The target was a leucine-rich repeat (LRR) protein from Pleionea mediterranea.

Target sequence: MAALNSSVMNEIILKDAKDNDFLELAGKAIGKISTDGSNAGITDAALAVVSQIVGLQELDLEWADRITDTGLGYLSDARSLRYLDISFCKGLTSAGIDKLKSKRPDLEIES

Starting nanobody, numbered sequentially along its chain: EVQLVESGGGLVQAGGSLRLSCVASGIIISDAILAWYRQPPGNERDWVATISDSGISYADSVKGRFTVSRDNAKNTLYLQMNSLEPEDTATYYCWDIGRGIWGQGTLVTVSS

This is the structural model for those sequences.
């Protein structure tokens, strides 16, 4: 049986996303999350919850300036995740991104 | 069976301190991603802090006042709360994020 992303993939676009938007998605089947507007409301709390979003394969978090290398590490447990966009996230370092890549060589990371 | 049990809540004056405990069974706490959340009366749950092998993250509203720690020998997560304010009044929950398991909560009331 094909994964959530094979022919029909739920996509949610979060406008002015904040941490509680992610908490509300815990346990729900969502194949892709992208954001629009400001990502200033996203912190490491949101990243910790990602592993609880059922079947999540793609996550776009551009310009999430308040996430840190610590929060990025939480994504290693998001086993269904295949694609992550963290471009322009000022709180991240190359060391943090490389650490996630080493733990998740299967994950395509745009940074 | 995985179970998380919070304790240590109570009534405290503004400026005071409390230490909350979350005793885990059925998991090895050092391997888990664990969080403290709180729910003020009549409001949504608010994130307080998360701890994992990657480190500890805190909400801005509690940074410098609250400290998360683990005692692996006792399989217990702690939340040390200092300089408490009335706005910290809430039921506090621990949460095993990876397993989706919540504790039943412990009430903290901060009086002015």
């Amino acid at each position: 049986m094909a994964a959530l992303n094979s022919s029909v993939m739920n996509e949610i676009i979060l406008k002015d996303a904040k941490d509680n938007d992610f908490l509300e998605l815990a346990g729900k089947a969502i194949g892709k999350i992208s954001t629009d507007g400001s990502n200033a409301g996203i912190t490491d709390a949101a990243l910790a919850v990602v592993s609880q979003i059922v079947g999540l394969q793609e996550l776009d978090l551009e310009w999430a300036d308040r996430i840190t290398d610590t929060g990025l590490g939480y994504l290693s447990d998001a086993r269904s995740l295949r694609y992550l966009d963290i471009s322009f996230c000022k709180g991240l370092t190359s060391a943090g991104i490389d650490k996630l890549k080493s733990k998740r060589p299967d994950l395509e990371i745009e940074s | 069976e995985v179970q998380l049990v919070e304790s240590g809540g109570g009534l405290v004056q503004a400026g005071g301190s409390l230490r909350l405990s979350c005793v885990a069974s059925g998991i090895i706490i050092s391997d888990a991603i664990l969080a403290w959340y709180r729910q003020p009366p009549g409001n949504e749950r608010d994130w307080v802090a998360t701890i994992s092998d990657s480190g500890i993250s805190y909400a801005d509203s509690v940074k410098g006042r609250f400290t998360v720690s683990r005692d692996n020998a006792k399989n217990t997560l702690y939340l040390q709360m200092n300089s408490l304010e009335p706005e910290d009044t809430a039921t506090y929950y621990c949460w095993d994020i990876g397993r989706g398991i919540w504790g039943q909560g412990t009430l903290v009331t901060v009086s002015s």

Every structure and binding effect described here was computed, not measured.

The first step combined S54D in CDR2 with G100K in CDR3, and the variant showed a predicted loss of affinity relative to the parent, here the starting nanobody. The binder's Ser54 had rested against the target's Gly73 and Tyr74, while Gly100 only grazed the target's Gln52. With two new charges, the variant could not be placed reliably on the target. Either replacement could have been responsible, and neither was kept.

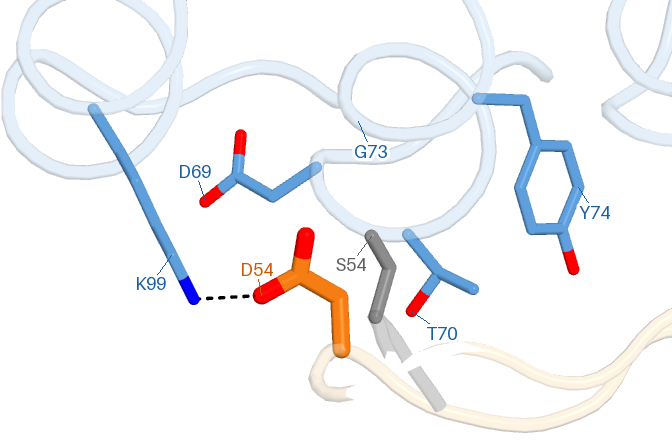
S54D near the target's Gly73 and Tyr74, with the old side chain in gray, the new one in orange and target residues in blue. Each close-up shows one of several predicted models, with close polar atoms joined by dashes; only those that persist from model to model count as bonds in the text.

S57R with G100S appeared to impair predicted binding severely. In CDR2, Ser57 had hydrogen-bonded to the target's Asp44 and Tyr74, and the variant had no dependable binding mode. Arginine might seem a natural partner for Asp44, but it was probably too long for the space a serine filled. The accompanying CDR3 replacement left that explanation unproven.

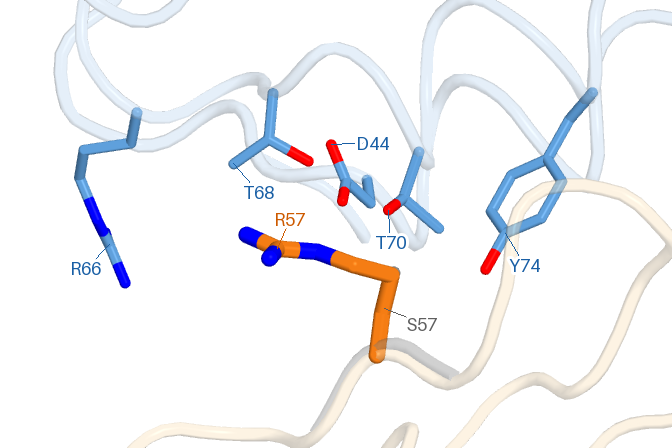
S57R laid onto the parent's pose, near the target's Asp44, Arg66 and Tyr74.

In the calculations, T50M with G55L, both in CDR2, compromised binding badly. Thr50 had lain against the target's Tyr74 and hydrogen-bonded to it through the binder's backbone, while Gly55 just brushed the target's Thr70 and Tyr74. Both replacements added bulk around the same ring, so crowding may explain why the modelled complex became uncertain.

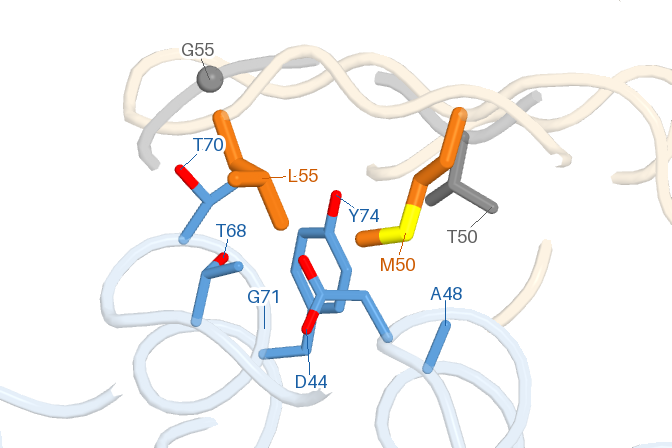
T50M and G55L laid onto the parent's pose, near the target's Asp44, Thr70 and Tyr74.

Compared with the parent, the binder carrying T50P alone showed a large loss of predicted affinity. No trustworthy pose remained. Proline lacks an amide hydrogen and restricts the backbone, so it may have distorted the stretch that held the binder's Thr50 against the target's Tyr74.

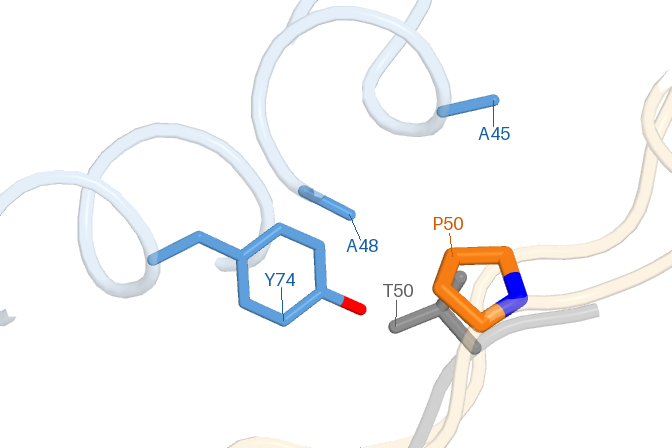
T50P near the target's Ala45, Ala48 and Tyr74.

D31T, in CDR1, appeared to have essentially no effect on predicted binding. Neither aspartate nor threonine made a lasting contact with the target, consistent with a position outside the interface. The starting nanobody remained the parent.

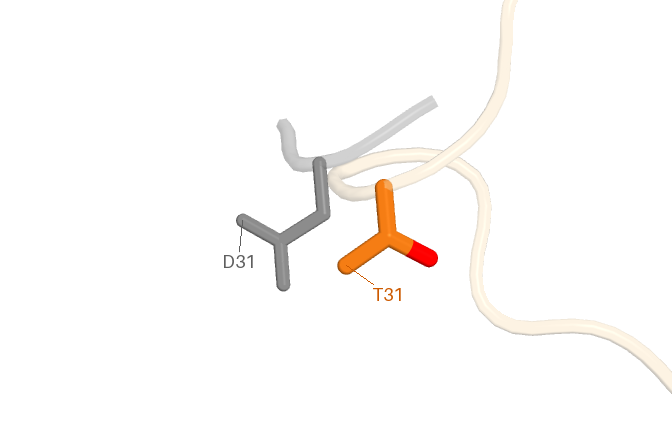
D31T, with no target residue close enough to be drawn.

According to the model, G55I with S57A weakened binding sharply. Alanine removed the hydroxyl with which the binder's Ser57 could bond to the target's Asp44 and Tyr74. Isoleucine put a branched side chain where Gly55 had skimmed the target's Thr70 and Tyr74. Lost hydrogen bonds, a strained loop or both could account for the unresolved pose.

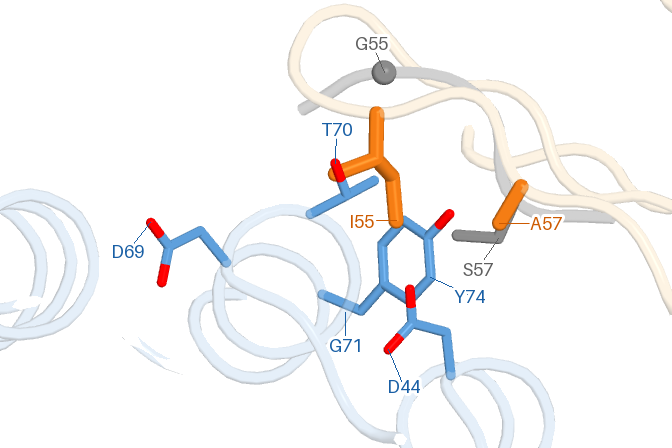
G55I and S57A laid onto the parent's pose, near the target's Asp44, Thr70 and Tyr74.

Relative to the parent, the binder carrying D53S in CDR2 showed a large gain in predicted affinity. Neither Asp53 nor Ser53 touched the target steadily, and the contacts changed elsewhere. The binder's Ile33 gained packing against the target's Gln52, and Ile97 against Val49 and Gln52, while the backbones of Ile97 and Gly98 lost their hydrogen bonds to Gln52. Removing the charge may have let the loops settle differently, or eased repulsion from an acidic target, though the contacts established neither cause. This variant became the parent.

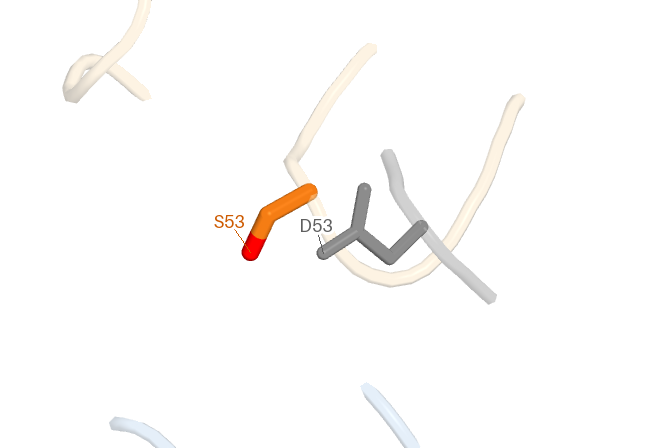
D53S, with no target residue near enough to be shown.

S52W with G55L appeared to damage predicted binding heavily. The binder's Ser52 had sat against the target's Tyr74, with Gly55 at the margin of Thr70 and Tyr74. Tryptophan can stack on a tyrosine given room, but this variant yielded no credible complex. The two large side chains may have held CDR2 away from the helix.

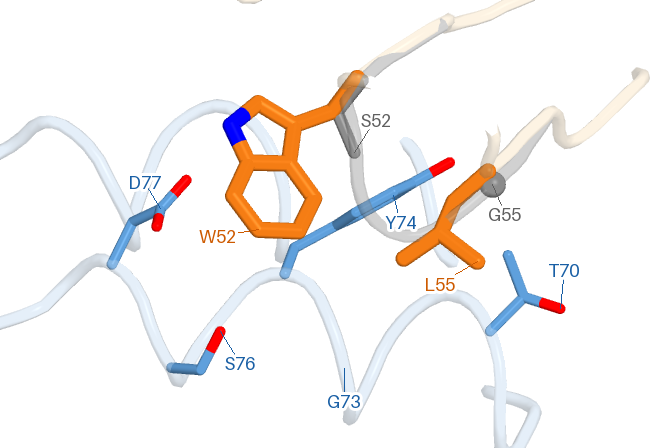
S52W and G55L laid onto the parent's pose, near the target's Thr70, Gly73 and Tyr74.

The calculations had I33Y with G55A undermining binding severely. Ile33, in CDR1, had leaned on the target's Gln52, and a longer, rigid tyrosine may not have fitted there. Even alanine could have disturbed a turn that relied on the flexibility of the binder's Gly55. The variant's placement was uncertain, and the two effects could not be separated.

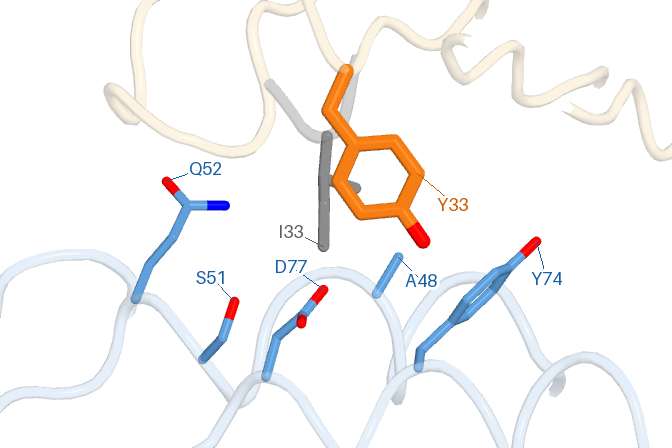
I33Y near the target's Ala48, Gln52, Tyr74 and Asp77.

Against the parent, the binder carrying T50S and S52P showed a steep drop in predicted affinity. Both original residues had pressed on the target's Tyr74, and no reliable arrangement survived their replacement. Serine gave up threonine's methyl group while proline constrained the CDR2 backbone, and either could have spoiled the fit around the ring.

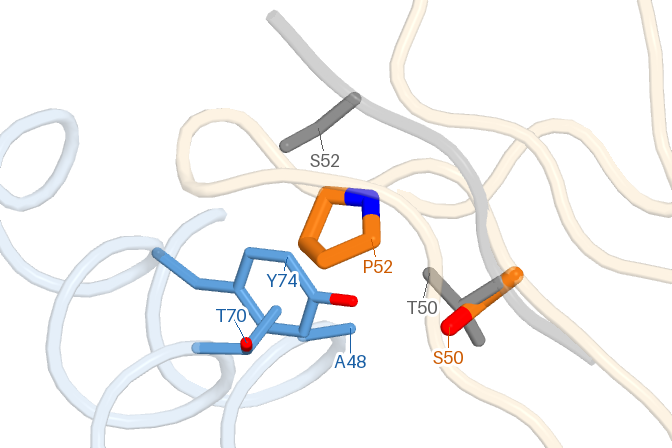
T50S and S52P laid onto the parent's pose, near the target's Ala48, Thr70 and Tyr74.

G100N on its own appeared to impair predicted binding greatly. In this parent, the binder's Gly100 had no persistent contact with the target, yet the asparagine variant could not be positioned with any certainty. The contacts did not explain the result, and the replacement was not kept at this step.

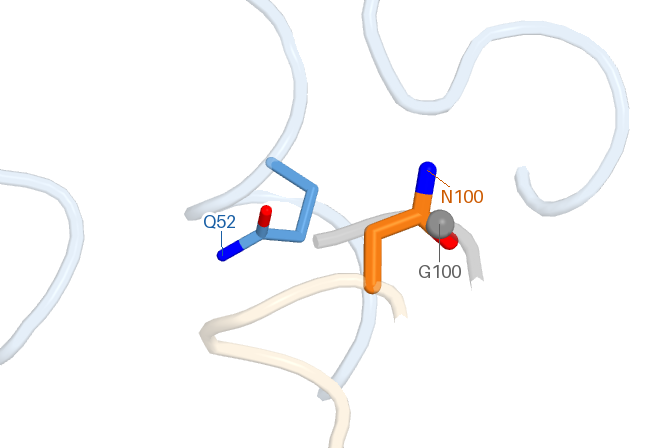
G100N near the target's Gln52.

D31T, now tried in the parent containing Ser53, again appeared neutral in the calculations. This CDR1 position made no stable contact with the target before or after the replacement, and the parent stayed unchanged.

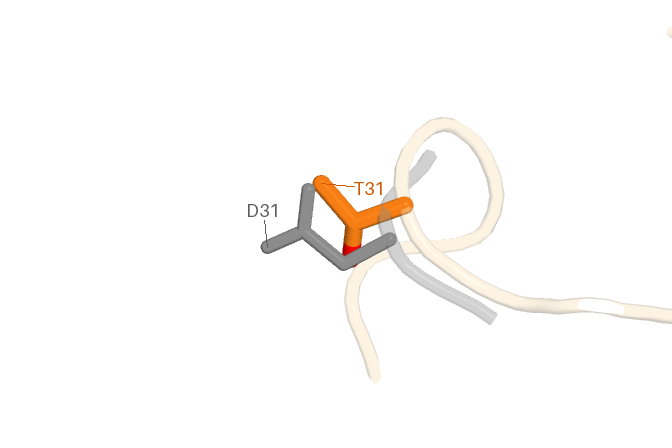
D31T in the Ser53 parent, with no target residue within drawing range.

The binder carrying S52G and S57D showed much lower predicted affinity than the parent. Glycine removed the side chain with which Ser52 met the target's Tyr74. Aspartate replaced Ser57, a hydrogen-bond partner of the target's Asp44 and Tyr74, and so brought two negative charges together. Repulsion was a plausible reason for the ill-defined complex, though the lost packing may also have mattered.

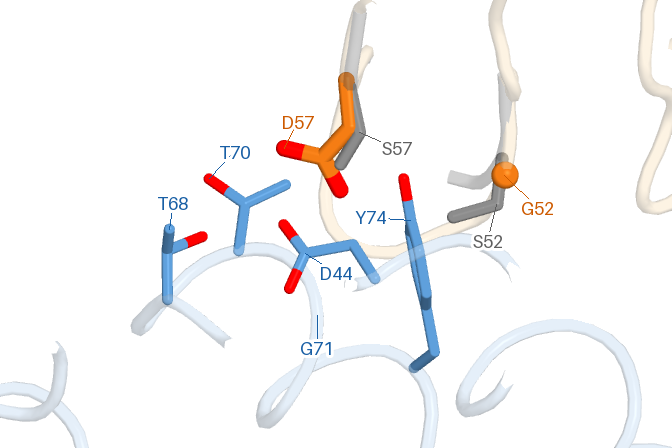
S52G and S57D laid onto the parent's pose, near the target's Asp44, Thr70 and Tyr74.

I56V in CDR2 with G98N in CDR3 appeared to reduce modelled binding drastically. Both positions were peripheral: Ile56 had only skirted the target's Thr70 and Tyr74, and Gly98 its Gly27 and Gln52. Such light contacts did not explain the absence of a dependable pose. An effect on loop shape was possible.

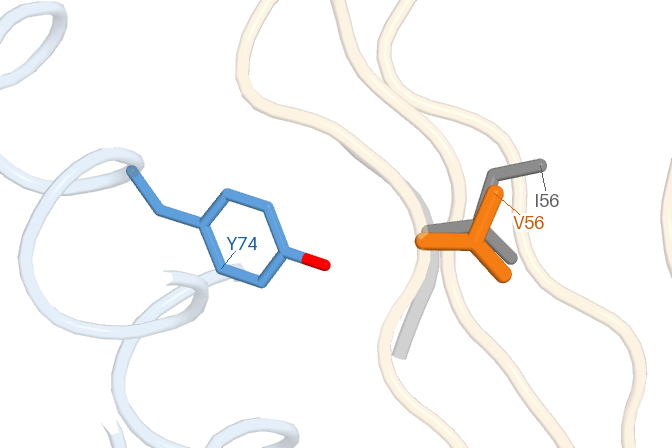
I56V beside the target's Tyr74.

By the model's estimate, S54G alone compromised binding severely. In this parent, Ser54 had hydrogen-bonded to the backbone of the target's Gly73 and nestled against Gly73 and Tyr74. Glycine could offer no hydroxyl and would loosen the loop, and the complex was no longer well defined. Because it was made singly, this replacement gave direct evidence that the serine mattered in the model.

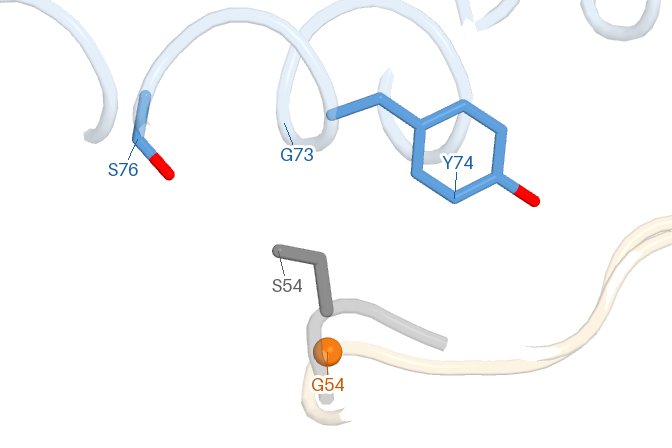
S54G laid onto the parent's pose, near the target's Gly73, Tyr74 and Ser76.

Compared with the parent, the binder carrying I56L and S57Y suffered a large predicted loss of affinity. Ile56 had made only glancing contact, whereas Ser57 bonded to the target's Asp44 and, through both side chain and backbone, to Tyr74. Tyrosine kept a hydroxyl but moved it to the far end of a ring, probably beyond the reach of those bonds. No convincing pose emerged, and a contribution from the leucine could not be excluded.

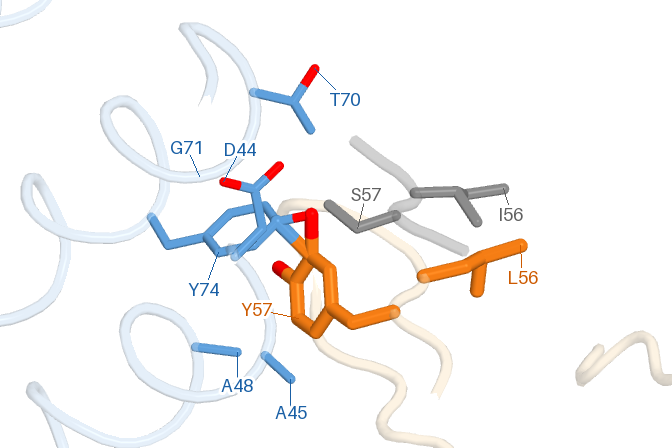
I56L and S57Y near the target's Asp44, Ala45, Ala48 and Tyr74.

S54R with G98N appeared to be very harmful to predicted binding. Arginine offers hydrogen-bond donors, but at a much greater distance than the binder's Ser54 had needed to reach the backbone of the target's Gly73. The binder's Gly98 had hardly met the target. The pose became unreliable, and since both variants containing G98N had behaved this way, arginine could not be blamed alone.

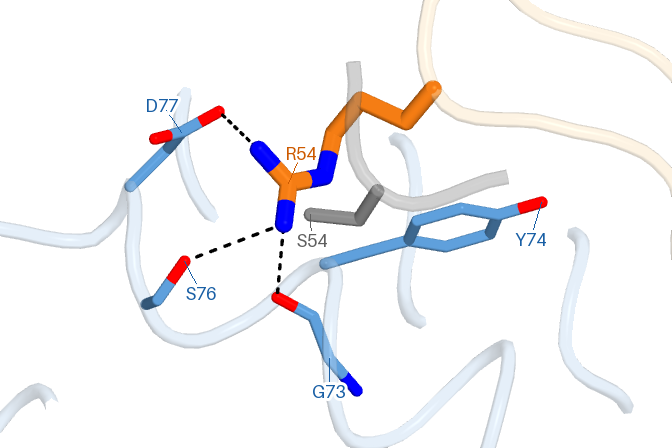
S54R near the target's Gly73, Tyr74, Ser76 and Asp77.

In the calculations, S54N with I56V also cut binding sharply. Even the modestly larger asparagine gave no secure pose in place of Ser54 against the target's Gly73 and Tyr74, although the valine at the edge of the interface may have shared responsibility. Together with the aspartate, glycine and arginine variants, this suggested that position 54 needed both serine's hydroxyl and its short reach.

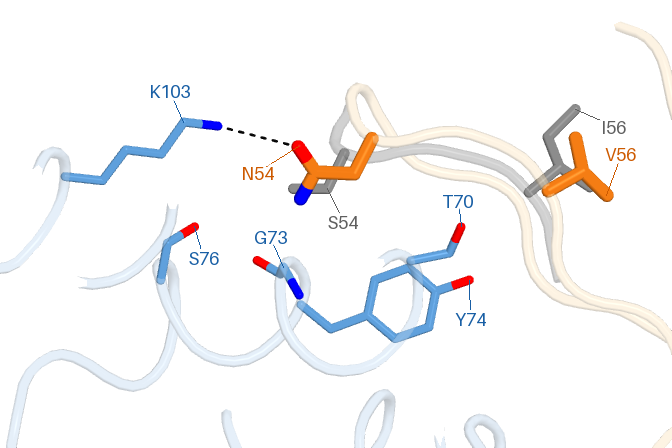
S54N and I56V near the target's Thr70, Gly73 and Tyr74.

Relative to the parent, the binder carrying D31T and G100N together showed a gain in predicted affinity. Thr31 still made no steady contact, but Asn100 lay against the target's Ala26, where Gly100 had held no lasting contact. That packing may have helped, yet it could not be the whole explanation, since in the same parent G100N alone had been strongly unfavorable and D31T alone neutral. The contacts did not reveal why the combination differed. Both replacements were carried forward.

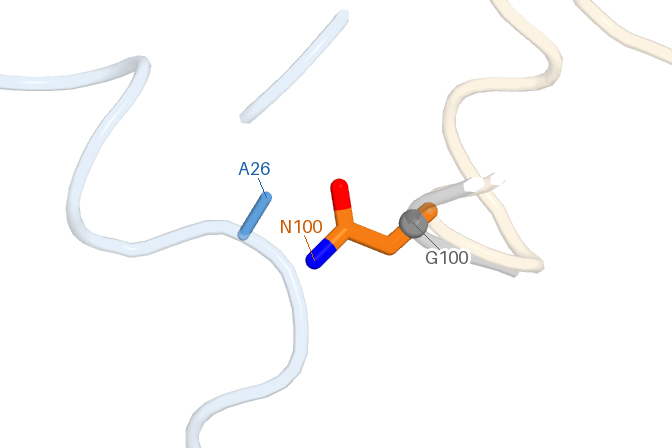
G100N beside the target's Ala26.

The best design overall therefore carried D31T, D53S and G100N. It was predicted to bind far better than the starting nanobody, with a confidently modelled interface.

Final sequence: EVQLVESGGGLVQAGGSLRLSCVASGIIISTAILAWYRQPPGNERDWVATISSSGISYADSVKGRFTVSRDNAKNTLYLQMNSLEPEDTATYYCWDIGRNIWGQGTLVTVSS

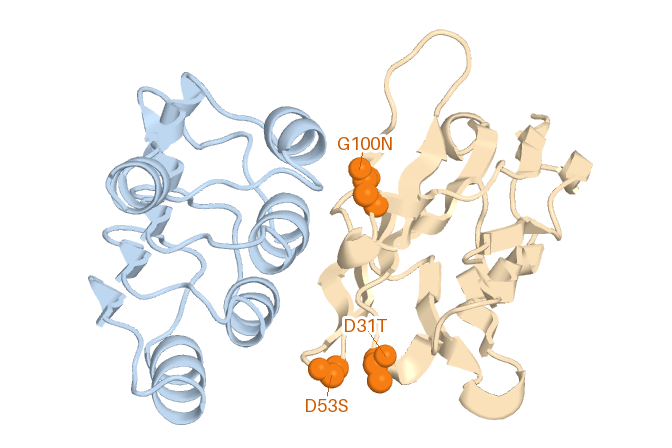
The whole final complex, with the target in pale blue, the binder in pale orange and the side chains that differ from the start as orange spheres.

The predictions favored a binder that surrounded the target's Tyr74 with small polar CDR2 side chains. The binder's Thr50 and Ser52 lay against that residue, Ser54 bonded to the backbone of the target's Gly73, and Ser57 bonded to both Asp44 and Tyr74. Single replacements supported keeping Thr50 and Ser54, while the case for Ser52, Gly55, Ile56 and Ser57 rested on paired ones.

The adjoining helical surface was matched mainly by hydrophobic side chains. The binder's Ile33 met the target's Ala48, Gln52 and Tyr74, and Ile97 met Ala48, Val49 and Gln52. Trp95 covered the target's Leu23, Ala26 and Val49, with Asn100 also on Ala26. From the framework, Tyr37 and Trp102 rested on the target's Leu23 and Trp47 on Ala45, while Glu44 and the backbone of Arg45 hydrogen-bonded to Asn20. Apart from Ile33 and Asn100, these positions were never varied, so their preferences were inferred from the structure alone.

The predictions argued against adding bulk, charge or proline to the contacting face of CDR2, and against stripping its hydroxyls. Even lightly contacting positions such as Gly55 and Gly98 offered no evident room for change. They favored leaving the existing contact residues intact, with serine rather than aspartate at position 53, and with Asn100 only when Thr31 accompanied it.